# Meeting an Exposed Edge: Designing a Small Binder Against a Bacterial Sorting Domain

The only positive charge in this binding site is a lysine, set in a loop among mostly greasy and neutral neighbors. Just past it, the chain runs into an exposed strand, and a binder that settles here has to deal with both: a charge that wants a partner, and a strand edge with open backbone and hydrophobic side chains.

The target is a T9SS type A sorting domain-containing protein from Chitinophagaceae bacterium LY-5. Domains of this family mark proteins for export through the type IX secretion system. The binder is a 69-residue miniprotein. Everything here, structures and outcomes alike, was computed; no binder was ever made or tested, so every effect on binding is a prediction.

Target sequence: ATYTITWSTVLPIVLNNFYATAITCNKAHLNWHASNAVNFTHFEIEKSVDGMSYVNLATIPYNEMESKYSFYDNQLSNGNTYYRLKLVDRDGTFKYSKIIFITSSCNSKNITVFPNPLTTDVVNITGLNGKVQLELCDISGKIISRQTSSNYQERIDMAGLSSGIYILKVIDKNGRLLQSVRINKLK

Starting binder: MENYKNSMSVELDNITPDGFYEGPAYVFDNETGRLYEIPIKMRLAKGLTINEIADELRKEAQRKFKELQ

Backbone model:
Amino acid sequence: ATYTITWSTVLPIVLNNFYATAITCNKAHLNWHASNAVNFTHFEIEKSVDGMSYVNLATIPYNEMESKYSFYDNQLSNGNTYYRLKLVDRDGTFKYSKIIFITSSCNSKNITVFPNPLTTDVVNITGLNGKVQLELCDISGKIISRQTSSNYQERIDMAGLSSGIYILKVIDKNGRLLQSVRINKLK
Amino acid sequence: MENYKNSMSVELDNITPDGFYEGPAYVFDNETGRLYEIPIKMRLAKGLTINEIADELRKEAQRKFKELQ
């Protein structure tokens, strides 16, 4: 009898077309294609805002019946966001994909106050994102009040304040000024 | 929130030790679903931070994409 010896080739995962799209200013859609993986188990999606320190967003299992993968990141920061995939084999060894980045801004144009001019004692603020500090100042820069918010909307009570121009400063958790908004109090 | 009309993602780590970048940017048109691949070639100054490199690559990719329109 004769024997035929065949070699099984262990193919590394082939990763194609890894990219992200900023769908809205705070939402990204990550896409990639993968195939030809024999000993591959899963992807780990990693995210950074500085390109150096990465956190894990999700673990996505490999499915040999699928070639196209996607993931939504609903928490984009302003500025550059960097992504990579950790490509994990069944024996626990891994490689990283290329780093990709996108740029987005949910900037101060989305924060509005109303009514403005203000003819009553309460001003409403909308478009707030995440934890912020709200500082109400007079035109000289004197701080009248401060409050924190984790809400999309807030209310500021301006009862007892003189008519005039006030500045509302919206400051992020790191102390960065996101927006200054003029409030014209008519009475 | 309004959808962006298009968005761009760029591969960051295609830089040779001597500071030459050659790699792709991808532009996705959110209205049509069309994906464009834009090759980027450029010399990068020494000593740039990661964010500065990213900004330079994005600017060049935007410039090349405008040429296609």

The lysine is K98 of the target. It leads into I99, I100 and F101, and a second target strand, Y19 to T24, completes most of the surface. The binder's first strand, S7 to E11, lies along this site, with a loop at either end: M1 to Y4 before it, L12 to N14 after it. A helix from the binder covers the target's Y82 and F101. Each trial below is compared with the parent, meaning the best design so far, which at first is the starting binder.

## The first strand and the loops at its ends

Trial 1 paired two loop substitutions, E2L+D13P. Predicted target affinity versus the parent was much lower, and the parent stayed. Binder E2 had made only slight contact with the target's I23 and T24, and L2 made none. D13 had mattered more: it lay against K98 and I99, and its side chain hydrogen-bonded to the backbone of I99. P13 kept none of this. Proline has neither the charge nor the polar side chain of aspartate, which probably contributed, though the pair cannot be separated. Y4's backbone bond to I23 and N14's bond to K98 also disappeared.

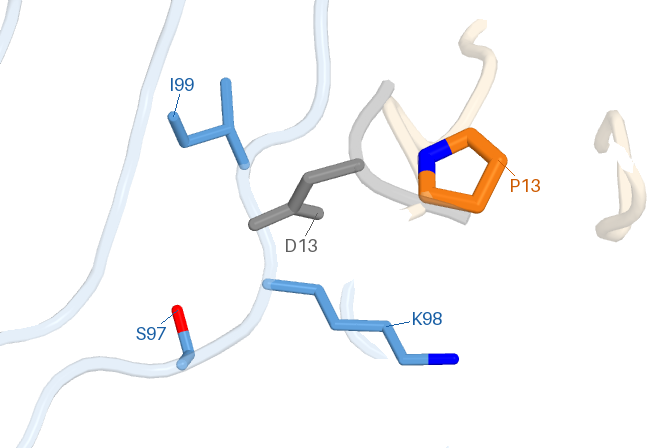
Close-up of D13P near target residues S97, K98 and I99, with the old side chain in gray, the new one in orange and the target in blue. Here and below, any dashes link polar atoms that lie close in one sampled model; a bond that most other predictions lack is treated as absent in the text.

Trial 2 joined E2N in the leading loop to M8F in the first strand. Binding was evaluated for the pair, which was predicted to hurt it badly, so the parent was kept. N2 lost the faint contact E2 had made with I23 and T24. At position 8, methionine had only brushed the target's A20, F101 and I102, and the larger phenylalanine did little more, grazing F101, I102 and T103. Y4's backbone bond to I23 was lost as well. These small changes do not fully explain so large a drop.

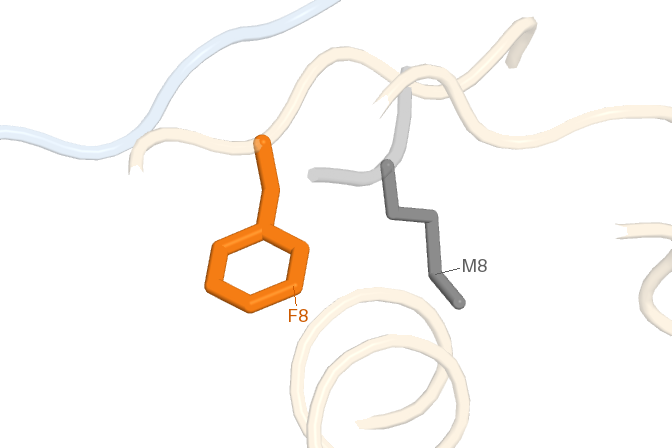
Close-up of M8F, with no target residue close enough to be drawn.

Trial 3 changed two residues of the first strand, S7A+E11K. Against the target, this variant was predicted to perform far worse than the parent, which remained in place. S7 had rested on the target's T21 and A22, its side chain bonded to the backbone of A22; E11 had sat against K98. The model found no dependable placement for the variant, so there are no new contacts to compare. Alanine cannot make serine's side-chain hydrogen bond, and a lysine at 11 would put like charges near each other, so either change may have contributed.

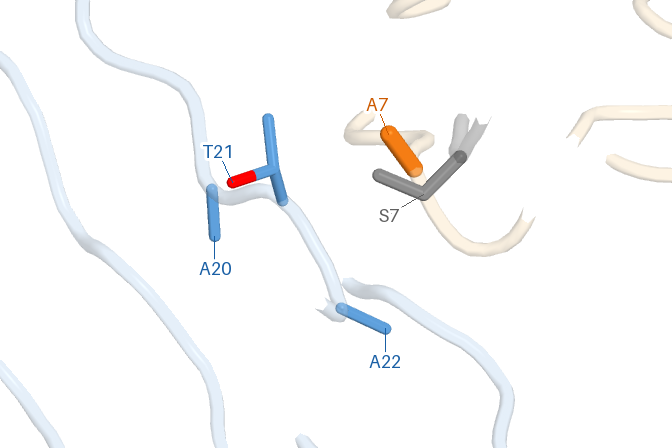
Close-up of S7A, laid onto the earlier design's pose, with target residues A20, T21 and A22.

Trial 4 tested E2N alone. Carrying it, the binder was, in relation to the parent, impaired in predicted binding, and the substitution was dropped. The contact was slight before and after: E2 touched I23 and T24, N2 touched A22 and T24. Nothing else in the interface was reported to change. The contacts therefore give no clear reason for the loss.

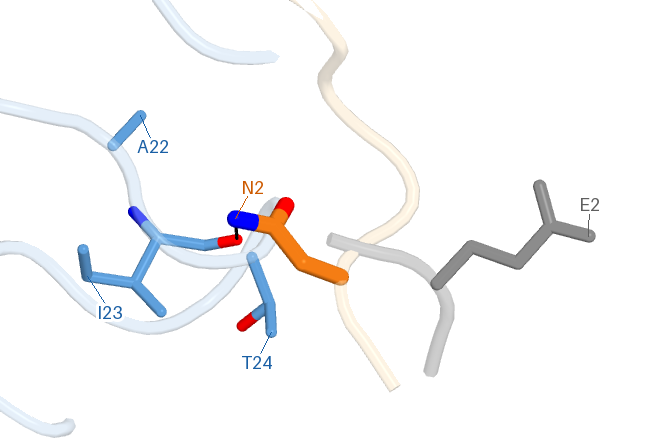
Close-up of E2N beside target residues A22, I23 and T24.

Trial 5 was L12R, in the loop that follows the first strand. The variant probably binds much less strongly, according to the model, and the parent stayed. L12 had nestled among the target's Y82, I99 and F101, while its backbone hydrogen-bonded to that of I99. With arginine there, no trustworthy pose emerged. The likely reason is that a long, charged side chain is a poor replacement for leucine among hydrophobic and aromatic neighbors.

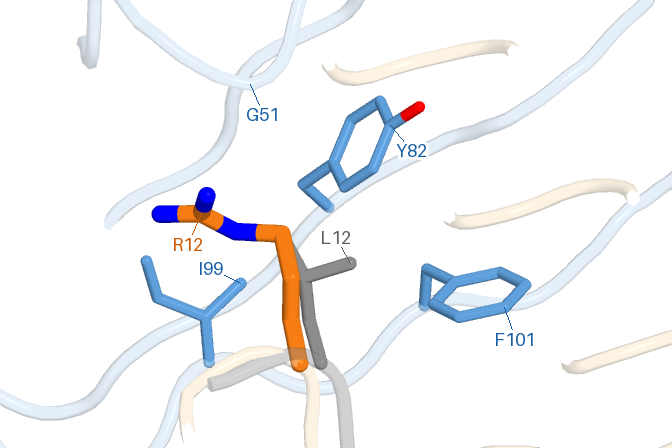
Close-up of L12R, laid onto the earlier design's pose, with target residues G51, Y82, I99 and F101.

Trial 6 turned to the next loop residue with D13S. On this substitution, predicted binding suffered severely, and the parent was unchanged. D13 had contacted K98 and I99 and held the backbone of I99 through its side chain. S13 kept only a light touch on K98. Serine is polar but shorter and uncharged, which may be why it could not stand in for aspartate beside a lysine.

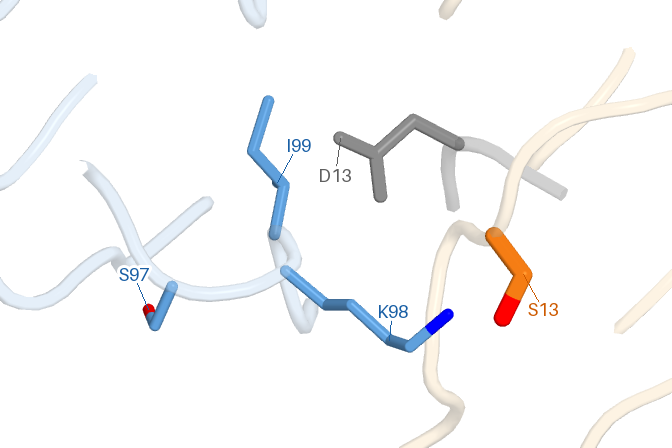
Close-up of D13S near target residues S97, K98 and I99.

Trial 7 replaced two neighbors in the same loop, D13E+N14S. Predicted target affinity versus the parent was far lower, and neither substitution was kept. E13 still lay against K98 but lost the side-chain bond to the backbone of I99, while S14 lost N14's hydrogen bond to K98. L12 also came away from F101. The model added a salt bridge from binder E11 to K98 and a bond from binder Y26 to the target's N17, yet these did not offset the damage. Glutamate keeps aspartate's charge but is longer, so charge alone was probably not enough at position 13.

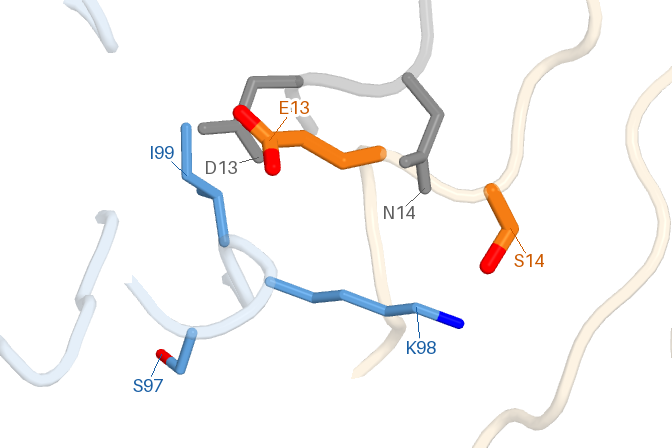
Close-up of D13E and N14S near target residues S97, K98 and I99.

## The helix and the two loops

Trial 8 moved to the binder's helix with N51H. Binding was evaluated for this variant, which was predicted to hurt it, and the parent stayed. N51 had hydrogen-bonded to both N80 and Y82 of the target. H51 kept the bond to Y82 and gained contact with D50 and Y82, but lost N80. Y26 also picked up a bond to N17. The larger aromatic ring brought more contact without keeping both polar partners, and losing N80 may be what cost it.

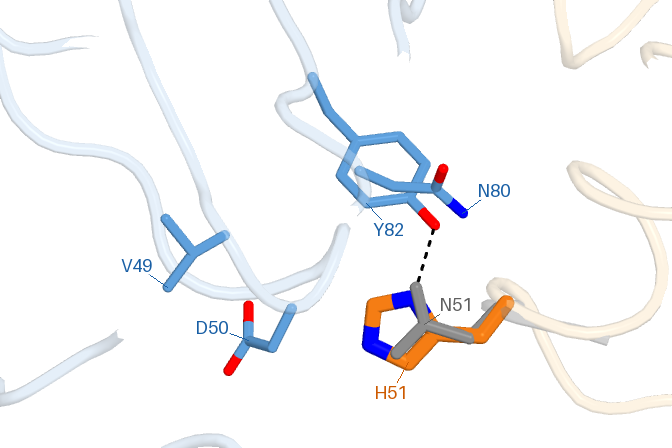
Close-up of N51H among target residues V49, D50, N80 and Y82.

Trial 9 returned to the loop after the first strand with N14E. Against the target, the variant was predicted to perform far worse than the parent, and it was set aside. N14's hydrogen bond to K98 was gone, and E14 reached nothing on the target. Binder residues E11 and D13 each formed a salt bridge with K98, but D13 gave up its bond to the backbone of I99, L12 left F101, and Y4 lost its backbone bond to I23. The extra negative charge may have helped rearrange the loop around K98, at the expense of contacts nearby.

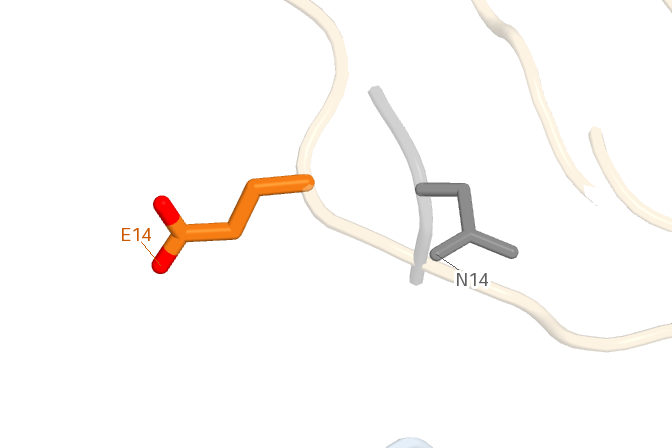
Close-up of N14E, with the old binder laid onto the new pose and no target residue close enough to be drawn.

Trial 10 was E2D, in the leading loop. Carrying it, the binder was, in relation to the parent, impaired in predicted binding, so E2 remained. The faint contact with I23 and T24 vanished, as did Y4's backbone bond to I23. Aspartate has the same charge as glutamate but is shorter, so charge by itself does not seem to account for what E2 contributes.

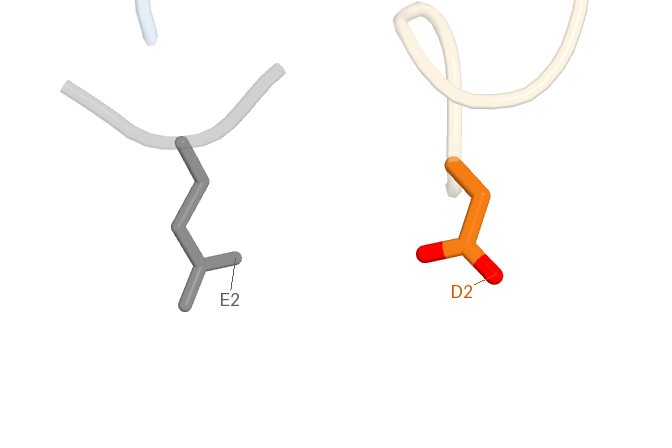
Close-up of E2D, with the old binder laid onto the new pose and no target residue close enough to be drawn.

## The second strand and its surroundings

Trial 11 was P24I, in the binder's second strand. The variant probably binds more strongly, according to the model, and it became the new parent. Neither P24 nor I24 had a steady contact with the target, so any benefit must be indirect. Isoleucine generally suits a strand better than proline, which may have steadied the binder. Elsewhere, E11 gained a salt bridge with K98 and Y26 came to rest on N17, while N14 lost its bond to K98.

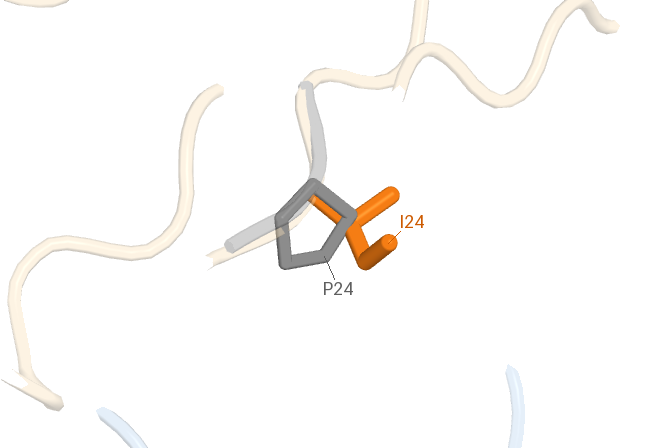
Close-up of P24I, with no target residue close enough to be drawn.

Trial 12 placed two substitutions on the helix of this new parent, L57Q+R58K. Predicted binding suffered, and the parent was retained. Q57 still lay against the target's F101, as L57 had, and K58 touched both F101 and T103, where R58 had touched only T103. Contact with F101 was thus not lost, but glutamine is a polar partner for that aromatic ring, a plausible weakness. M1 also lost its contact with N26. The two substitutions were not tested apart.

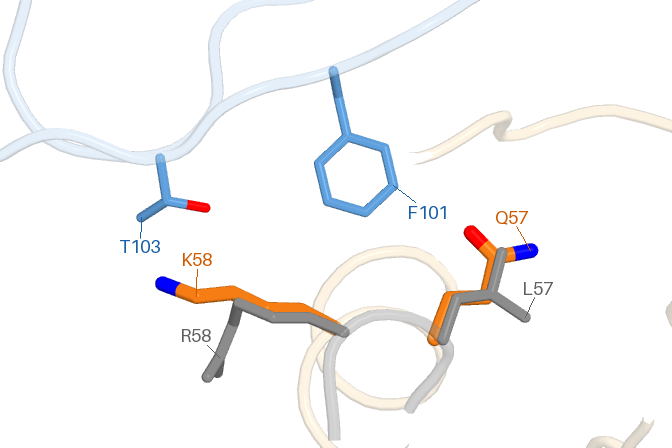
Close-up of R58K and L57Q near target residues F101 and T103.

Trial 13 trimmed one hydrophobic residue and reshaped another, L12V+L35I. Predicted target affinity versus the parent was far lower, and the parent stayed. V12 kept every listed contact of L12, with Y82, I99 and F101, as well as the backbone bond to I99. I35, in the third strand, met Y19 more lightly than L35 had. Y26 lost N17, I50 lost M52, and R58 gained F101. Valine is smaller than leucine and may fill the space less well, but the contacts do not account for the size of the drop.

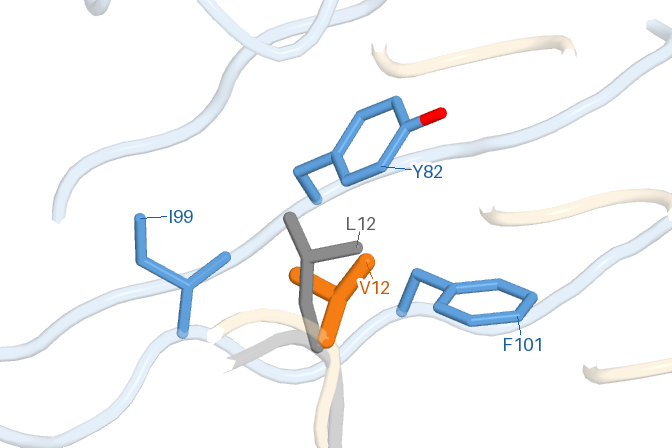
Close-up of L12V, with the old binder laid onto the new pose, near target residues Y82, I99 and F101.

Trial 14 was F28K, in the second strand. Binding was evaluated for this variant, which was predicted neither to help nor to hurt it, and the parent was kept. F28 had lain against Y19 and T21; K28 kept T21 and gave up Y19. D13 lost its contact with I99. Swapping an aromatic for a charged chain at so little cost suggests that position 28 does not depend on phenylalanine.

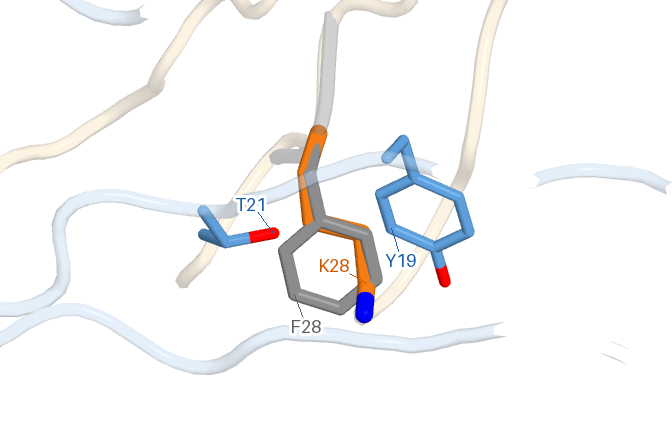
Close-up of F28K, with the old binder laid onto the new pose, near target residues Y19 and T21.

Trial 15 combined E11T in the first strand with Y26F in the second. Against the target, the variant was predicted to perform worse than the parent, which held its place. E11 had paired with K98 through a salt bridge; T11, uncharged, only skimmed I99, I100 and F101. F26 still rested on N17 and Y19, just as Y26 had. D13 also lost contact with I99. The missing charge opposite K98 is a likely factor, though Y26F was not isolated.

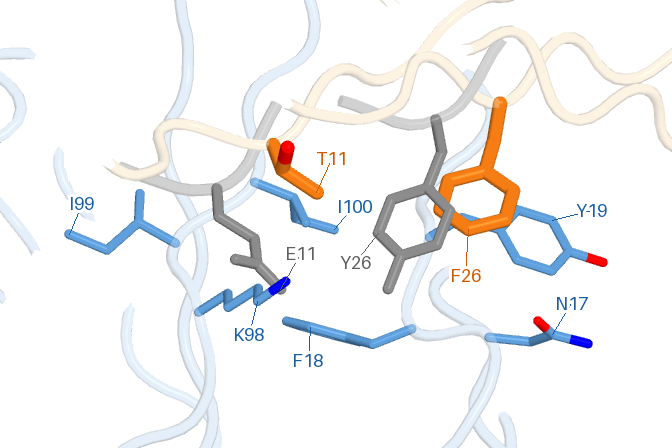
Close-up of Y26F and E11T among target residues N17, F18, Y19, K98, I99 and I100.

Trial 16 enlarged or reshaped two hydrophobic residues, V10L+A54L. Carrying them, the binder was, in relation to the parent, severely impaired in predicted binding, and both were dropped. L10 kept V10's contact and backbone bond with F101. On the helix, L54 touched N80 as well as the Y82 and F101 that A54 had touched. But D13 lost its bond and contact with I99, and I50 lost G51. The added bulk may have disturbed a close fit, though which residue was responsible is unknown.

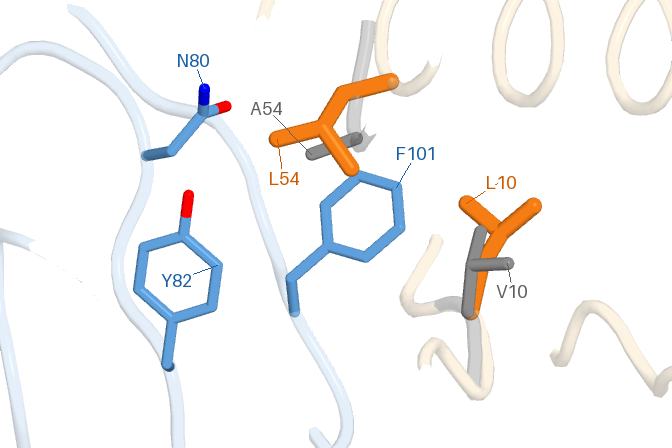
Close-up of A54L and V10L near target residues N80, Y82 and F101.

Trial 17 joined V10I in the first strand to F28T in the second. The variant probably binds more strongly, according to the model, and it became the parent. I10 kept both the contact and the backbone bond with F101. T28 still touched T21 and now hydrogen-bonded to it, a polar match that may have helped. S9 regained contact with Y19, and binder N30 bonded to the backbone of A22. Credit belongs to the pair, since neither was tried alone.

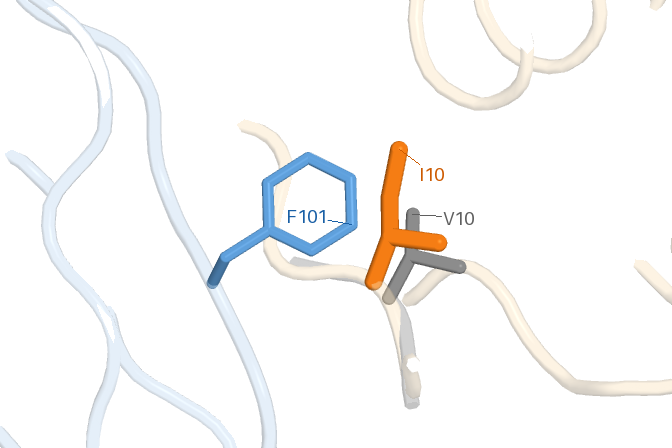
Close-up of V10I beside target residue F101.

The best design overall was therefore the starting binder with P24I, V10I and F28T, predicted to bind better than the start and placed with confidence by the model.

Final binder: MENYKNSMSIELDNITPDGFYEGIAYVTDNETGRLYEIPIKMRLAKGLTINEIADELRKEAQRKFKELQ

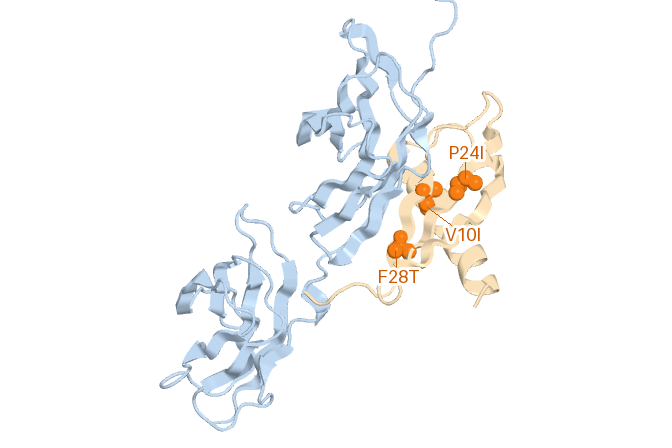
The whole final complex, with the target in pale blue, the binder in pale orange and the side chains that differ from the start as orange spheres.

## What this target wants from a binder

The predictions favor a binder strand laid along the target's exposed edge, tied in by backbone bonds from Y4 to I23, residue 10 to F101, and L12 to I99. Small polar side chains at S7 and S9 add bonds to the backbones of A22 and A20. S7 was only changed together with E11, so its own importance remains open.

Around K98, the predictions favor negative charge in specific places. Aspartate at 13 is the clearest case: proline, serine and glutamate all coincided with large predicted losses and a missing side-chain bond to I99, and only the glutamate kept the charge. Glutamate at 11 looks useful opposite K98, while lysine or threonine there appeared only in losing pairs. N14 is better left alone than made glutamate, yet its bond to K98 is not essential, since P24I improved the prediction without it.

Facing Y82, I99 and F101, the binder needs hydrophobic side chains of the proper size. L12 should not become arginine, and valine did poorly in a pair. Isoleucine at 10 featured in an improvement, leucine there in a loss alongside A54L. On the helix, N51 favors keeping its bonds to both N80 and Y82, and L57 is best kept hydrophobic until tested alone.

Position 28 is more forgiving: lysine was neutral, and threonine, facing T21, was part of an improvement. Position 24 shows that a residue without target contacts can still matter, with isoleucine favored over proline. E2 is the reverse puzzle. It touches the target only lightly, yet asparagine and aspartate each lowered the prediction on their own, so the safest course is to leave it as glutamate.